# Side-chain replacements in a minibinder against UPF0102 protein ENR17_00985

The target was UPF0102 protein ENR17_00985, from Bacteroidota.

Target sequence: MPSNLETGKQGEQIATEFLEAKGWRIAERNWRAGRGEIDLIAWAEERLLVFVEVKTRAGDGFGGPEEAVDARKQDIMARTAGAYMEHIGYDWEIRFDIVAVLLKGDKVLEIRHVEDAFFPM

Starting binder sequence: MDEEEEYKKEIRRELRKLSVKLKNFMDRPDDDLDELIDEVEEFFENGPPEHREIFREFERELREQQKRGSSREELVEFLLDLLKIFRYLVQ

Computed backbone of the complex, before any changes:
């Protein structure tokens, strides 16, 4: 069972398993370019590449603003996503999603998947 | 899904892709902007007829900026602003 020292990695692993259960294929975890990092990069379909921000919260509910990705983070993710697309030679559909994981201790209380969560411009 | 909704979805898809490519371009100082400018212009050439005159005006302004020797950063910001305006127009 995961320890408290693994809480951040626990959230990411939970998100990975959640997306894989939907039939998505995880291409990268914690992919870095320049100053940016993307938590998960996944194929939702053959020509739909999704860049995923994982939000892990301990407590008894999701809240409003903490589930958002602020404009600076969106800009960094967009630049990093562009670097990844060039890295693999991909020039088709992309999307930016949020997967929010609510934990209470070791127990997963809720997973929320927000598809097309933001449009970085 | 009707044809207008599918068209808007396709437009959003292309706008997202182009904006990401322009943002990534800022981090690659050795890359030539000309190909990316061509992609943006082609996107607008194939866009809705009711917006083509506005895009012709923007193309003229882009050519004036190139003629004046605007920096690559200035040109990228101009192109990103154009994409933002278009997103607003077709939302």
């Amino acid at each position: 069972m995961p320890s408290n020292l693994e809480t951040g990695k626990q959230g990411e692993q939970i998100a990975t398993e959640f997306l894989e259960a939907k039939g998505w294929r995880i291409a990268e975890r914690n992919w870095r370019a320049g100053r940016g990092e993307i938590d998960l990069i996944a194929w939702a379909e053959e020509r739909l590449l999704v860049f995923v921000e994982v939000k892990t919260r301990a407590g008894d509910g999701f809240g409003g603003p903490e589930e958002a990705v602020d404009a600076r983070k969106q800009d960094i993710m967009a630049r990093t996503a562009g670097a990844y697309m060039e890295h693999i030679g991909y020039d088709w559909e992309i999307r930016f999603d949020i997967v929010a994981v609510l934990l209470k201790g070791d127990k997963v209380l809720e997973i929320r998947h927000v598809e097309d969560a933001f449009f970085p411009m | 899904m009707d044809e207008e909704e599918e068209y808007k979805k396709e437009i959003r898809r292309e706008l997202r892709k182009l904006s990401v490519k322009l943002k990534n371009f800022m981090d690659r100082p050795d890359d030539d902007l000309d190909e990316l400018i061509d992609e943006v212009e082609e996107f607008f050439e194939n866009g809705p007829p009711e917006h083509r005159e506005i895009f012709r005006e923007f193309e003229r302004e882009l050519r004036e900026q190139q003629k004046r020797g605007s920096s690559r950063e200035e040109l990228v910001e101009f192109l990103l602003d154009l994409l933002k305006i278009f997103r607003y127009l077709v939302q």

All structures and outcomes were computed rather than measured, with the effect of each sequence change inferred from how a predictive model rated the interface.

## Helices 1 and 4 at the target's C-terminal tail and acidic loop

Trial 1, Arg12Lys/Ser19Ala/Leu83Asp in the binder, was predicted to weaken binding greatly. On helix 1, Arg12 had paired with target Asp116, and Ser19 had hydrogen-bonded to the backbone of target Pro120. Leu83, on helix 4, had grazed target Met121. The variant could not be placed reliably, so its contacts were unknown. A carboxylate in place of leucine may have disturbed the nonpolar packing beside the target's tail.

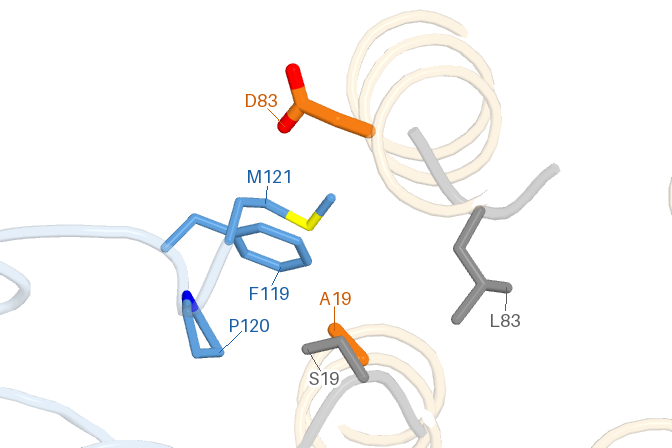
Ser19Ala and Leu83Asp, with old side chains in gray, new ones in orange, and target Phe119, Pro120 and Met121 in blue. In every panel, a dashed line is a polar contact in that particular model; only those that persist from model to model count as bonds in the text.

In trial 2, Lys17Arg/Lys21Arg/Arg87Met also weakened predicted binding severely, leaving no dependable model of the complex. Both helix 1 lysines had formed salt bridges with target Asp91, and Lys17 had also bonded to its backbone while lying against target Met85 and Trp92. Arginine kept the charge, so its broader tip may have fitted this loop poorly. Losing binder Arg87 from target Phe119 could also have contributed.

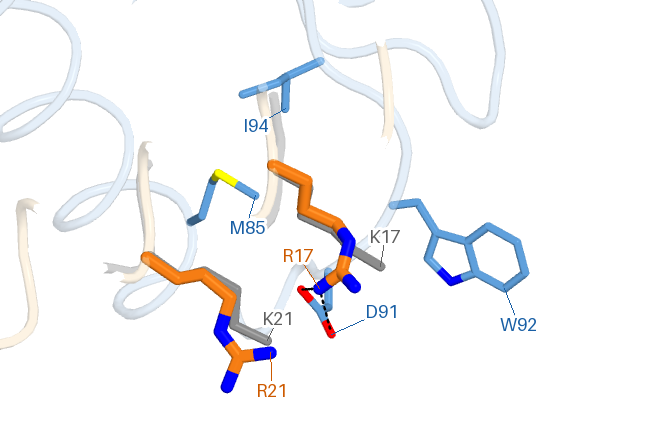
Lys17Arg and Lys21Arg beside target Met85, Asp91, Trp92 and Ile94.

## Helix 1 along the target's helix and strand

Trial 3 introduced Arg13Lys/Leu15Ala/Asn24Tyr/Lys67Ala, which was predicted to strengthen binding and became the best design so far. Binder Tyr24 gave up asparagine's hydrogen bond to the backbone of target Ala83, but kept the one to target Glu86 and lay across Gly82, Ala83 and Glu86. A flat ring plausibly suited the shallow surface left by glycine and alanine, though its effect was not isolated. Binder Lys13 retained the salt bridge to target Glu93, Ala15 only brushed target Phe119, and position 67 stayed out of the interface.

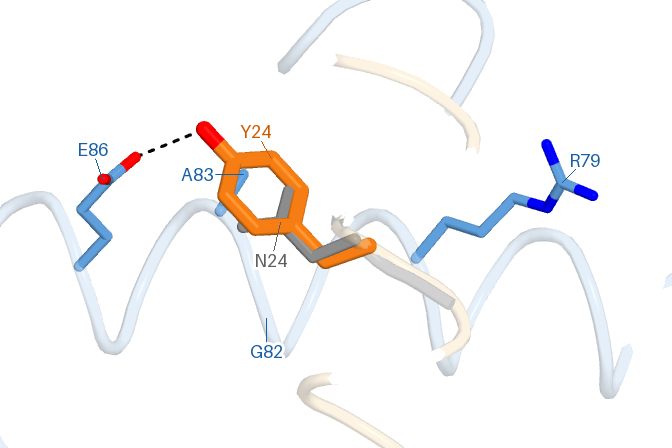
Asn24Tyr with target Arg79, Gly82, Ala83 and Glu86.

Against that design, Arg12Ala/Arg16His in trial 4 was predicted to weaken binding. Binder Arg16 had both hydrogen-bonded to the backbone of target Ile94 and paired with target Asp116. Histidine, shorter and mostly neutral, did neither, although it rested against target Phe96, Phe119 and Pro120. Ala12 lost only a glancing contact with target Phe119, making position 16 the likelier cause.

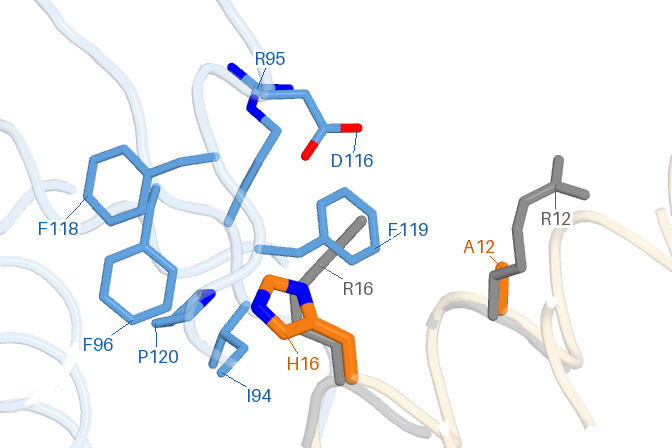
Arg16His and Arg12Ala near target Ile94, Phe96, Asp116 and Phe119.

Val20Asn/Lys21Tyr/Arg87Trp, in trial 5, gave far weaker predicted binding. Binder Val20 had nestled among target Ala78, Ala81, Ile94 and Phe96, whereas asparagine touched only Ile94. Tyr21 lost the salt bridge to target Asp91, and Trp87 spread over target Asp116, Phe118 and Phe119. The whole binder shifted, with its Arg16 leaving target Ile94 and Phe119 and pairing with Glu93. A polar amide in a hydrophobic pocket, a lost charge and a bulky ring could each have encouraged that slide.

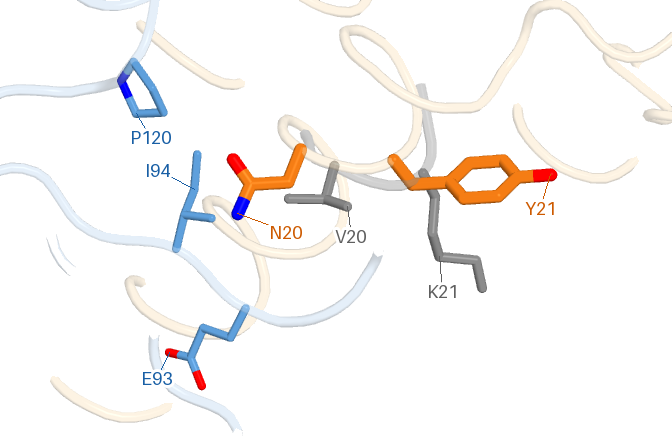
Val20Asn and Lys21Tyr near target Glu93, Ile94 and Pro120, with the old binder superposed on the new pose.

Trial 6 combined Ser19Trp/Val20Ile/Tyr24Gln and was predicted to weaken binding sharply. No trustworthy binding mode emerged. Isoleucine kept binder position 20 hydrophobic but may have overfilled the space by target Ile94 and Phe96. Tryptophan also added bulk where serine had just skimmed the target's tail, and glutamine removed the ring that had covered target Gly82 and Ala83.

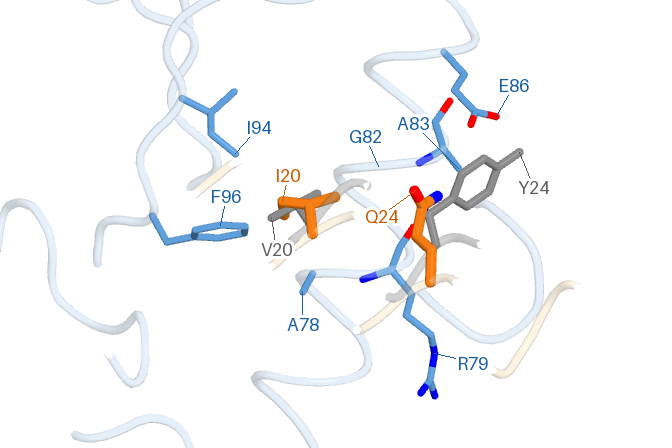
Val20Ile and Tyr24Gln with target Ala78, Gly82, Ala83, Glu86, Ile94 and Phe96.

## The Asp91 loop and the Met121 flank

With Lys17Tyr/Val20Ile/Lys84Glu in trial 7, modelled binding was again much weaker, and the binder's position was uncertain. Tyrosine could not reproduce the salt bridge from binder Lys17 to target Asp91, and Glu84 reversed the charge of a helix 4 residue that had leaned on target Met121. The recurrence of Ile20 was consistent with a tight pocket, but the other replacements offered explanations of their own.

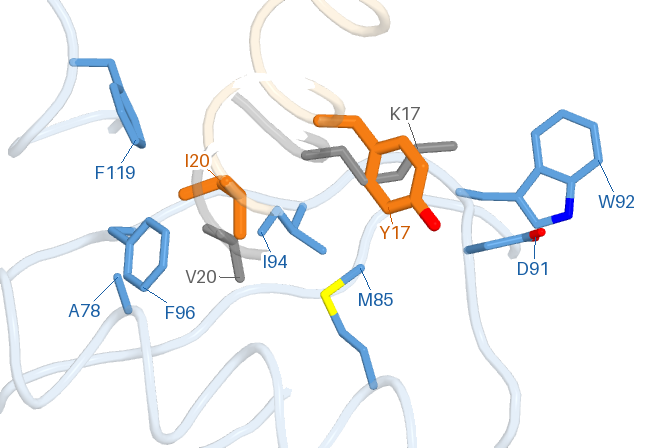
Val20Ile and Lys17Tyr beside target Ala78, Met85, Asp91, Trp92, Ile94 and Phe96.

Trial 8, Lys13Glu/Ser19His/Leu83Ile/Lys84Leu, was likewise predicted to weaken binding greatly. The new contacts could not be read with confidence. Binder Glu13 would have faced the like charge of target Glu93, while the other replacements reshaped the surface around target Met121. Repulsion and crowding at the tail were both plausible.

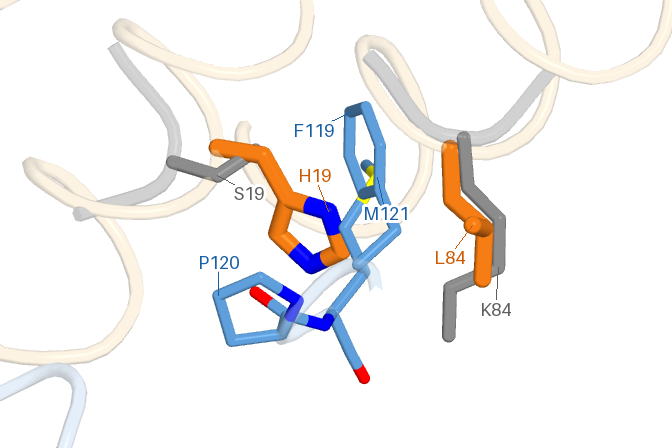
Lys84Leu and Ser19His near target Phe119, Pro120 and Met121, with the variant superposed on the earlier pose.

In trial 9, Arg16Trp/Lys17Ile caused a large loss of predicted binding, with no credible docking. These helix 1 neighbors had tied the binder to target Asp116 and Asp91 and to the target backbone. Hydrophobic side chains could replace some of their packing but none of their charge, which suggested that the polar tips mattered at one or both positions.

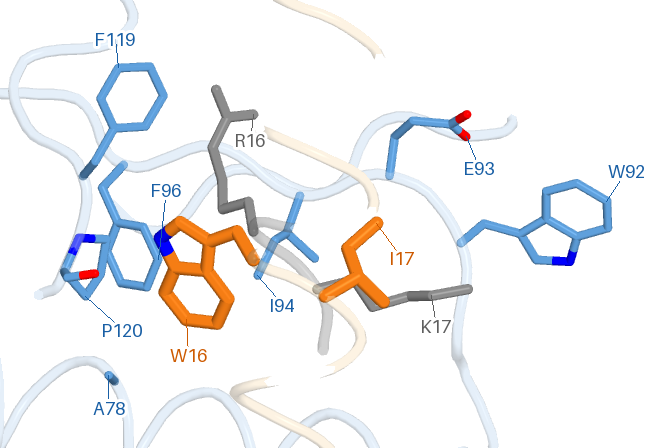
Arg16Trp and Lys17Ile with target Trp92, Glu93, Ile94, Phe96 and Phe119.

## The end of helix 1 and the charged rim

Trial 10 made Lys13Glu/Lys23Leu/Arg28Glu/Arg87Glu, and binding was predicted to weaken. Binder Glu13 sat close to target Glu93, turning attraction into likely repulsion. Glu28, in the loop after helix 1, let go of target Glu86, and binder Tyr24 lost its hydrogen bond to the same residue. Leu23 dropped the salt bridge to target Asp75, while Glu87 stayed on target Phe119 but left Met121. The added acids probably suited this acidic surface poorly.

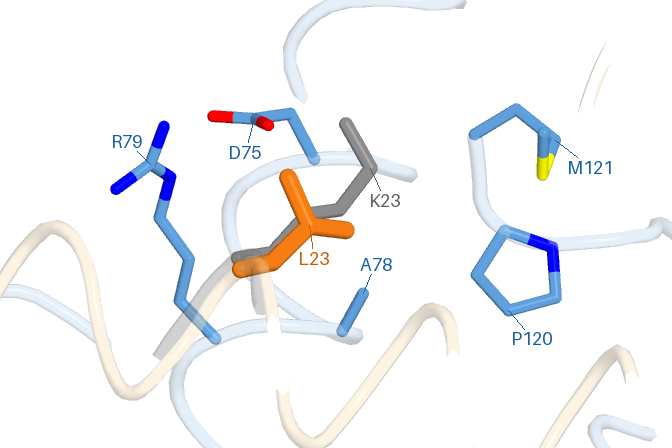
Lys23Leu beside target Asp75, Ala78, Arg79, Pro120 and Met121.

Lys13Arg/Asp27Glu/Leu80Phe/Lys84Arg, in trial 11, was also predicted to weaken binding. The contacts did not explain why. Binder Arg13 and Glu27 still paired with target Glu93 and Arg79, respectively, and Phe80 and Arg84 met target Met121 much as their predecessors had. Binder Lys23 even gained a contact with target Pro120.

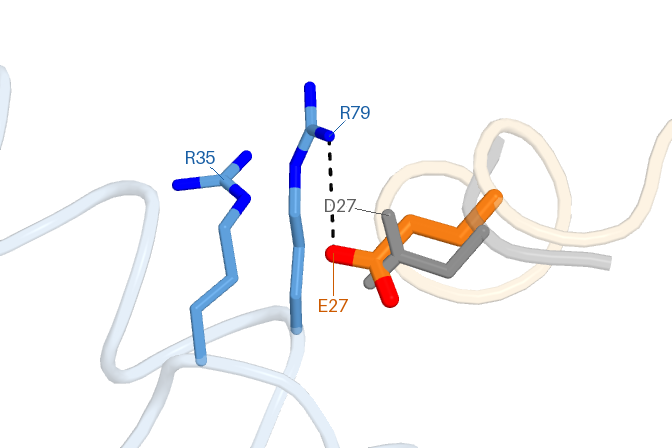
Asp27Glu with target Arg35 and Arg79.

In trial 12, Lys23Leu/Arg28Lys strengthened predicted binding, and both replacements were carried forward. Binder Lys28 kept the salt bridge to target Glu86. Leu23 gave up the one to target Asp75 and made only light contact with Asp75, Ala78, Arg79 and Pro120, so the gain was not evident from the contacts. Removing a positive charge near target Arg79 may have helped. Since trial 10 had also contained Leu23, its glutamates now looked the likelier cause of that loss.

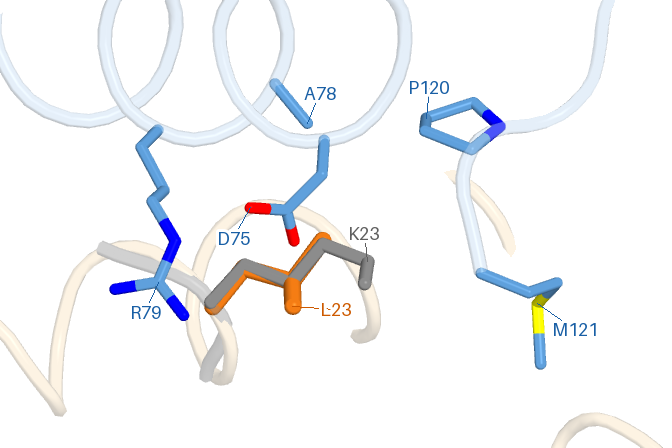
Lys23Leu among target Asp75, Ala78, Arg79, Pro120 and Met121.

Trial 13 applied Lys17Glu/Leu23Arg to this new best design so far and was predicted to weaken binding drastically. The binder had no well-defined placement. Glu17 would have pointed a carboxylate at both the side chain and the backbone of target Asp91. That seemed the stronger explanation, since a positive charge at binder position 23 had been tolerated earlier.

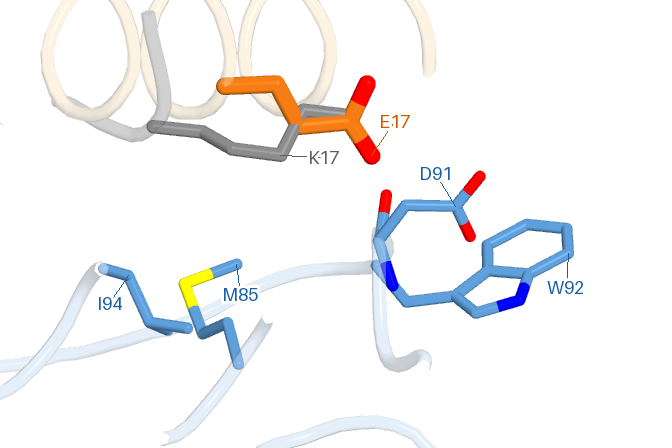
Lys17Glu near target Met85, Asp91, Trp92 and Ile94.

Leu23Val/Arg87Val, in trial 14, left predicted binding essentially unchanged and was not retained. Binder Val23 settled against target Ala78 and Arg79. On helix 4, Val87 scarcely reached target Phe119, where arginine had covered both Phe119 and Met121. A gain may have offset a loss, or both positions may simply have been permissive.

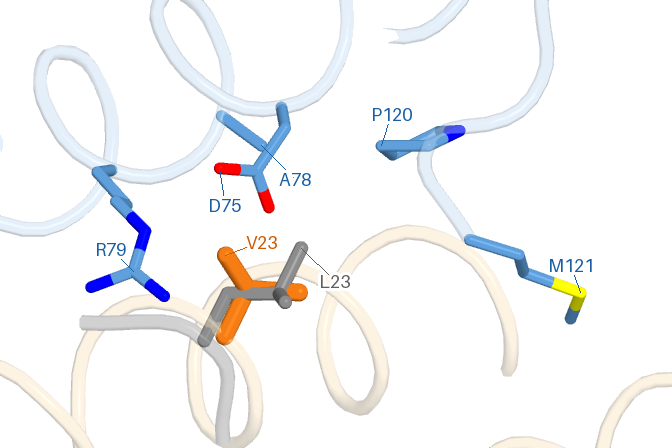
Leu23Val with target Asp75, Ala78, Arg79, Pro120 and Met121.

## The edges at target Glu93, Phe119 and Arg79

Trial 15, Lys13Ala/Arg52Gln/Arg87Lys, was predicted to strengthen binding and became the best design so far. Binder Ala13 still touched target Glu93 without the salt bridge, Lys87 stayed against target Phe119 and Met121, and Gln52 on helix 3 made no lasting contact. Elsewhere, binder Arg12 gained packing against target Phe119, as did binder Leu23 against target Pro120 and Met121, while binder Arg16 eased off target Ile94. Closer seating on the tail may have outweighed the lost ion pair.

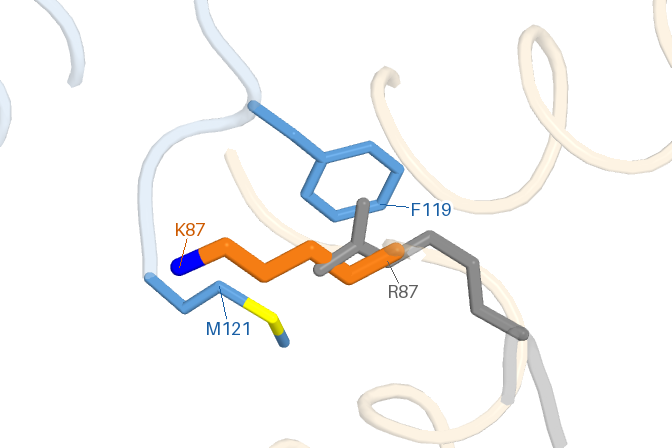
Arg87Lys beside target Phe119 and Met121, with the old binder superposed on the new pose.

With Arg12Lys/Ala13Lys in trial 16, binding was predicted to weaken. Binder Lys12 kept arginine's partners, target Asp116 and Phe119, and Lys13 restored the salt bridge to target Glu93. Binder Arg16 regained its packing with target Ile94, but binder Leu23 and Tyr24 lost contact with target Met121 and Arg79, respectively. This partly reversed the changes of trial 15, suggesting that pairing with target Glu93 came at the expense of packing farther along helix 1.

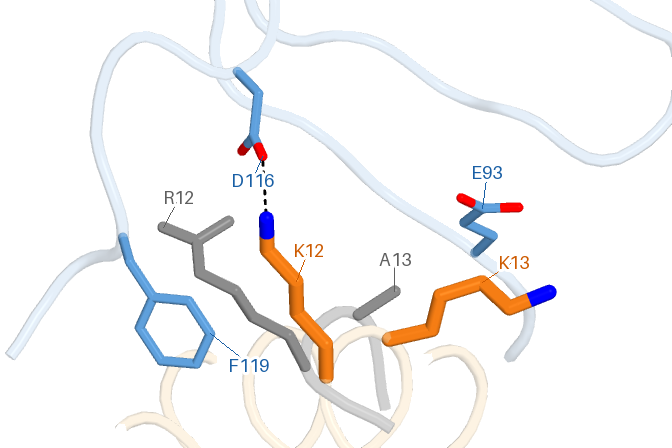
Arg12Lys and Ala13Lys with target Glu93, Asp116 and Phe119.

Trial 17 introduced Arg12Met/Tyr24Arg/Asp27Asn/Leu83Val and greatly weakened predicted binding, yielding no reliable complex. Binder Met12 and Asn27 lacked the charges that had paired with target Asp116 and Arg79. Arg24 exchanged the ring for a positive charge near target Arg79, and Val83 shortened a side chain at the edge of target Met121. Any of these could have contributed.

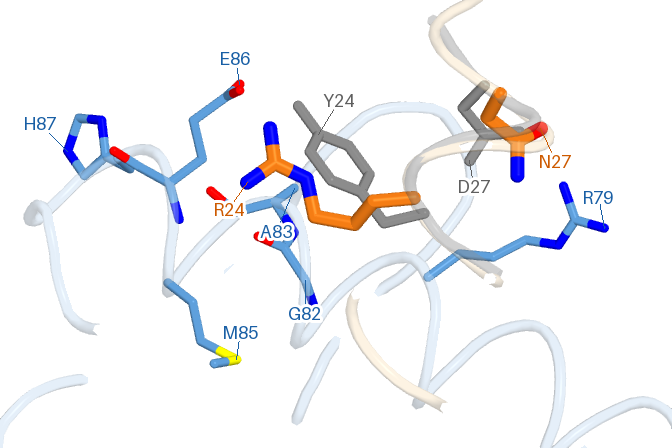
Tyr24Arg and Asp27Asn near target Arg79, Gly82, Ala83 and Glu86, with the variant superposed on the earlier pose.

## The whole interface

The overall best design came from trial 15 and was predicted to bind far more strongly than the start, with a confidently modelled interface. It carried Arg13Ala/Leu15Ala/Lys23Leu/Asn24Tyr/Arg28Lys/Arg52Gln/Lys67Ala/Arg87Lys.

Final binder sequence: MDEEEEYKKEIRAEARKLSVKLLYFMDKPDDDLDELIDEVEEFFENGPPEHQEIFREFERELREQQARGSSREELVEFLLDLLKIFKYLVQ

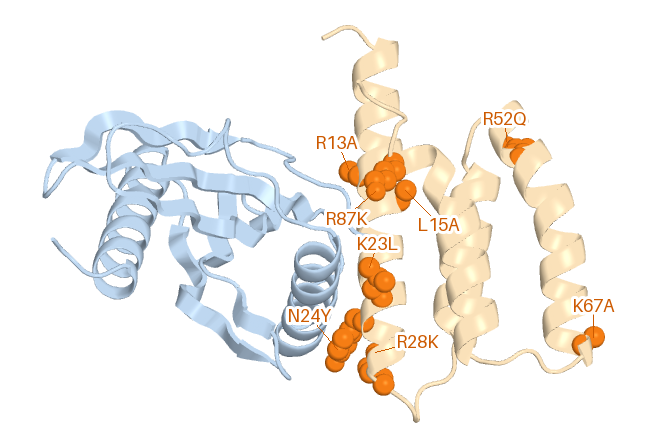
The final complex, with the target in pale blue, the binder in pale orange and side chains that differ from the start as orange spheres.

Every trial changed several residues, so preferences at single positions remained inferences. The predictions favored an interface carried by binder helix 1: Arg16 reaching target Asp116 and the Ile94 backbone, Lys17 and Lys21 at target Asp91, a compact Val20 in the hydrophobic pocket, and Tyr24 over target Gly82 and Ala83. Around this core, they favored binder Arg12, Asp27 and Lys28 opposite target Asp116, Arg79 and Glu86, respectively. Alanine at binder position 13 and an aliphatic residue at 23 suited the edges, even at the cost of salt bridges, while the long Lys84 and Lys87 of helix 4 covered the target's tail.

The predictions disfavored designs that replaced binder Arg16 or Lys17, made position 20 polar or larger, added bulk at 19, or set acids opposite target Glu86, Asp91 or Glu93.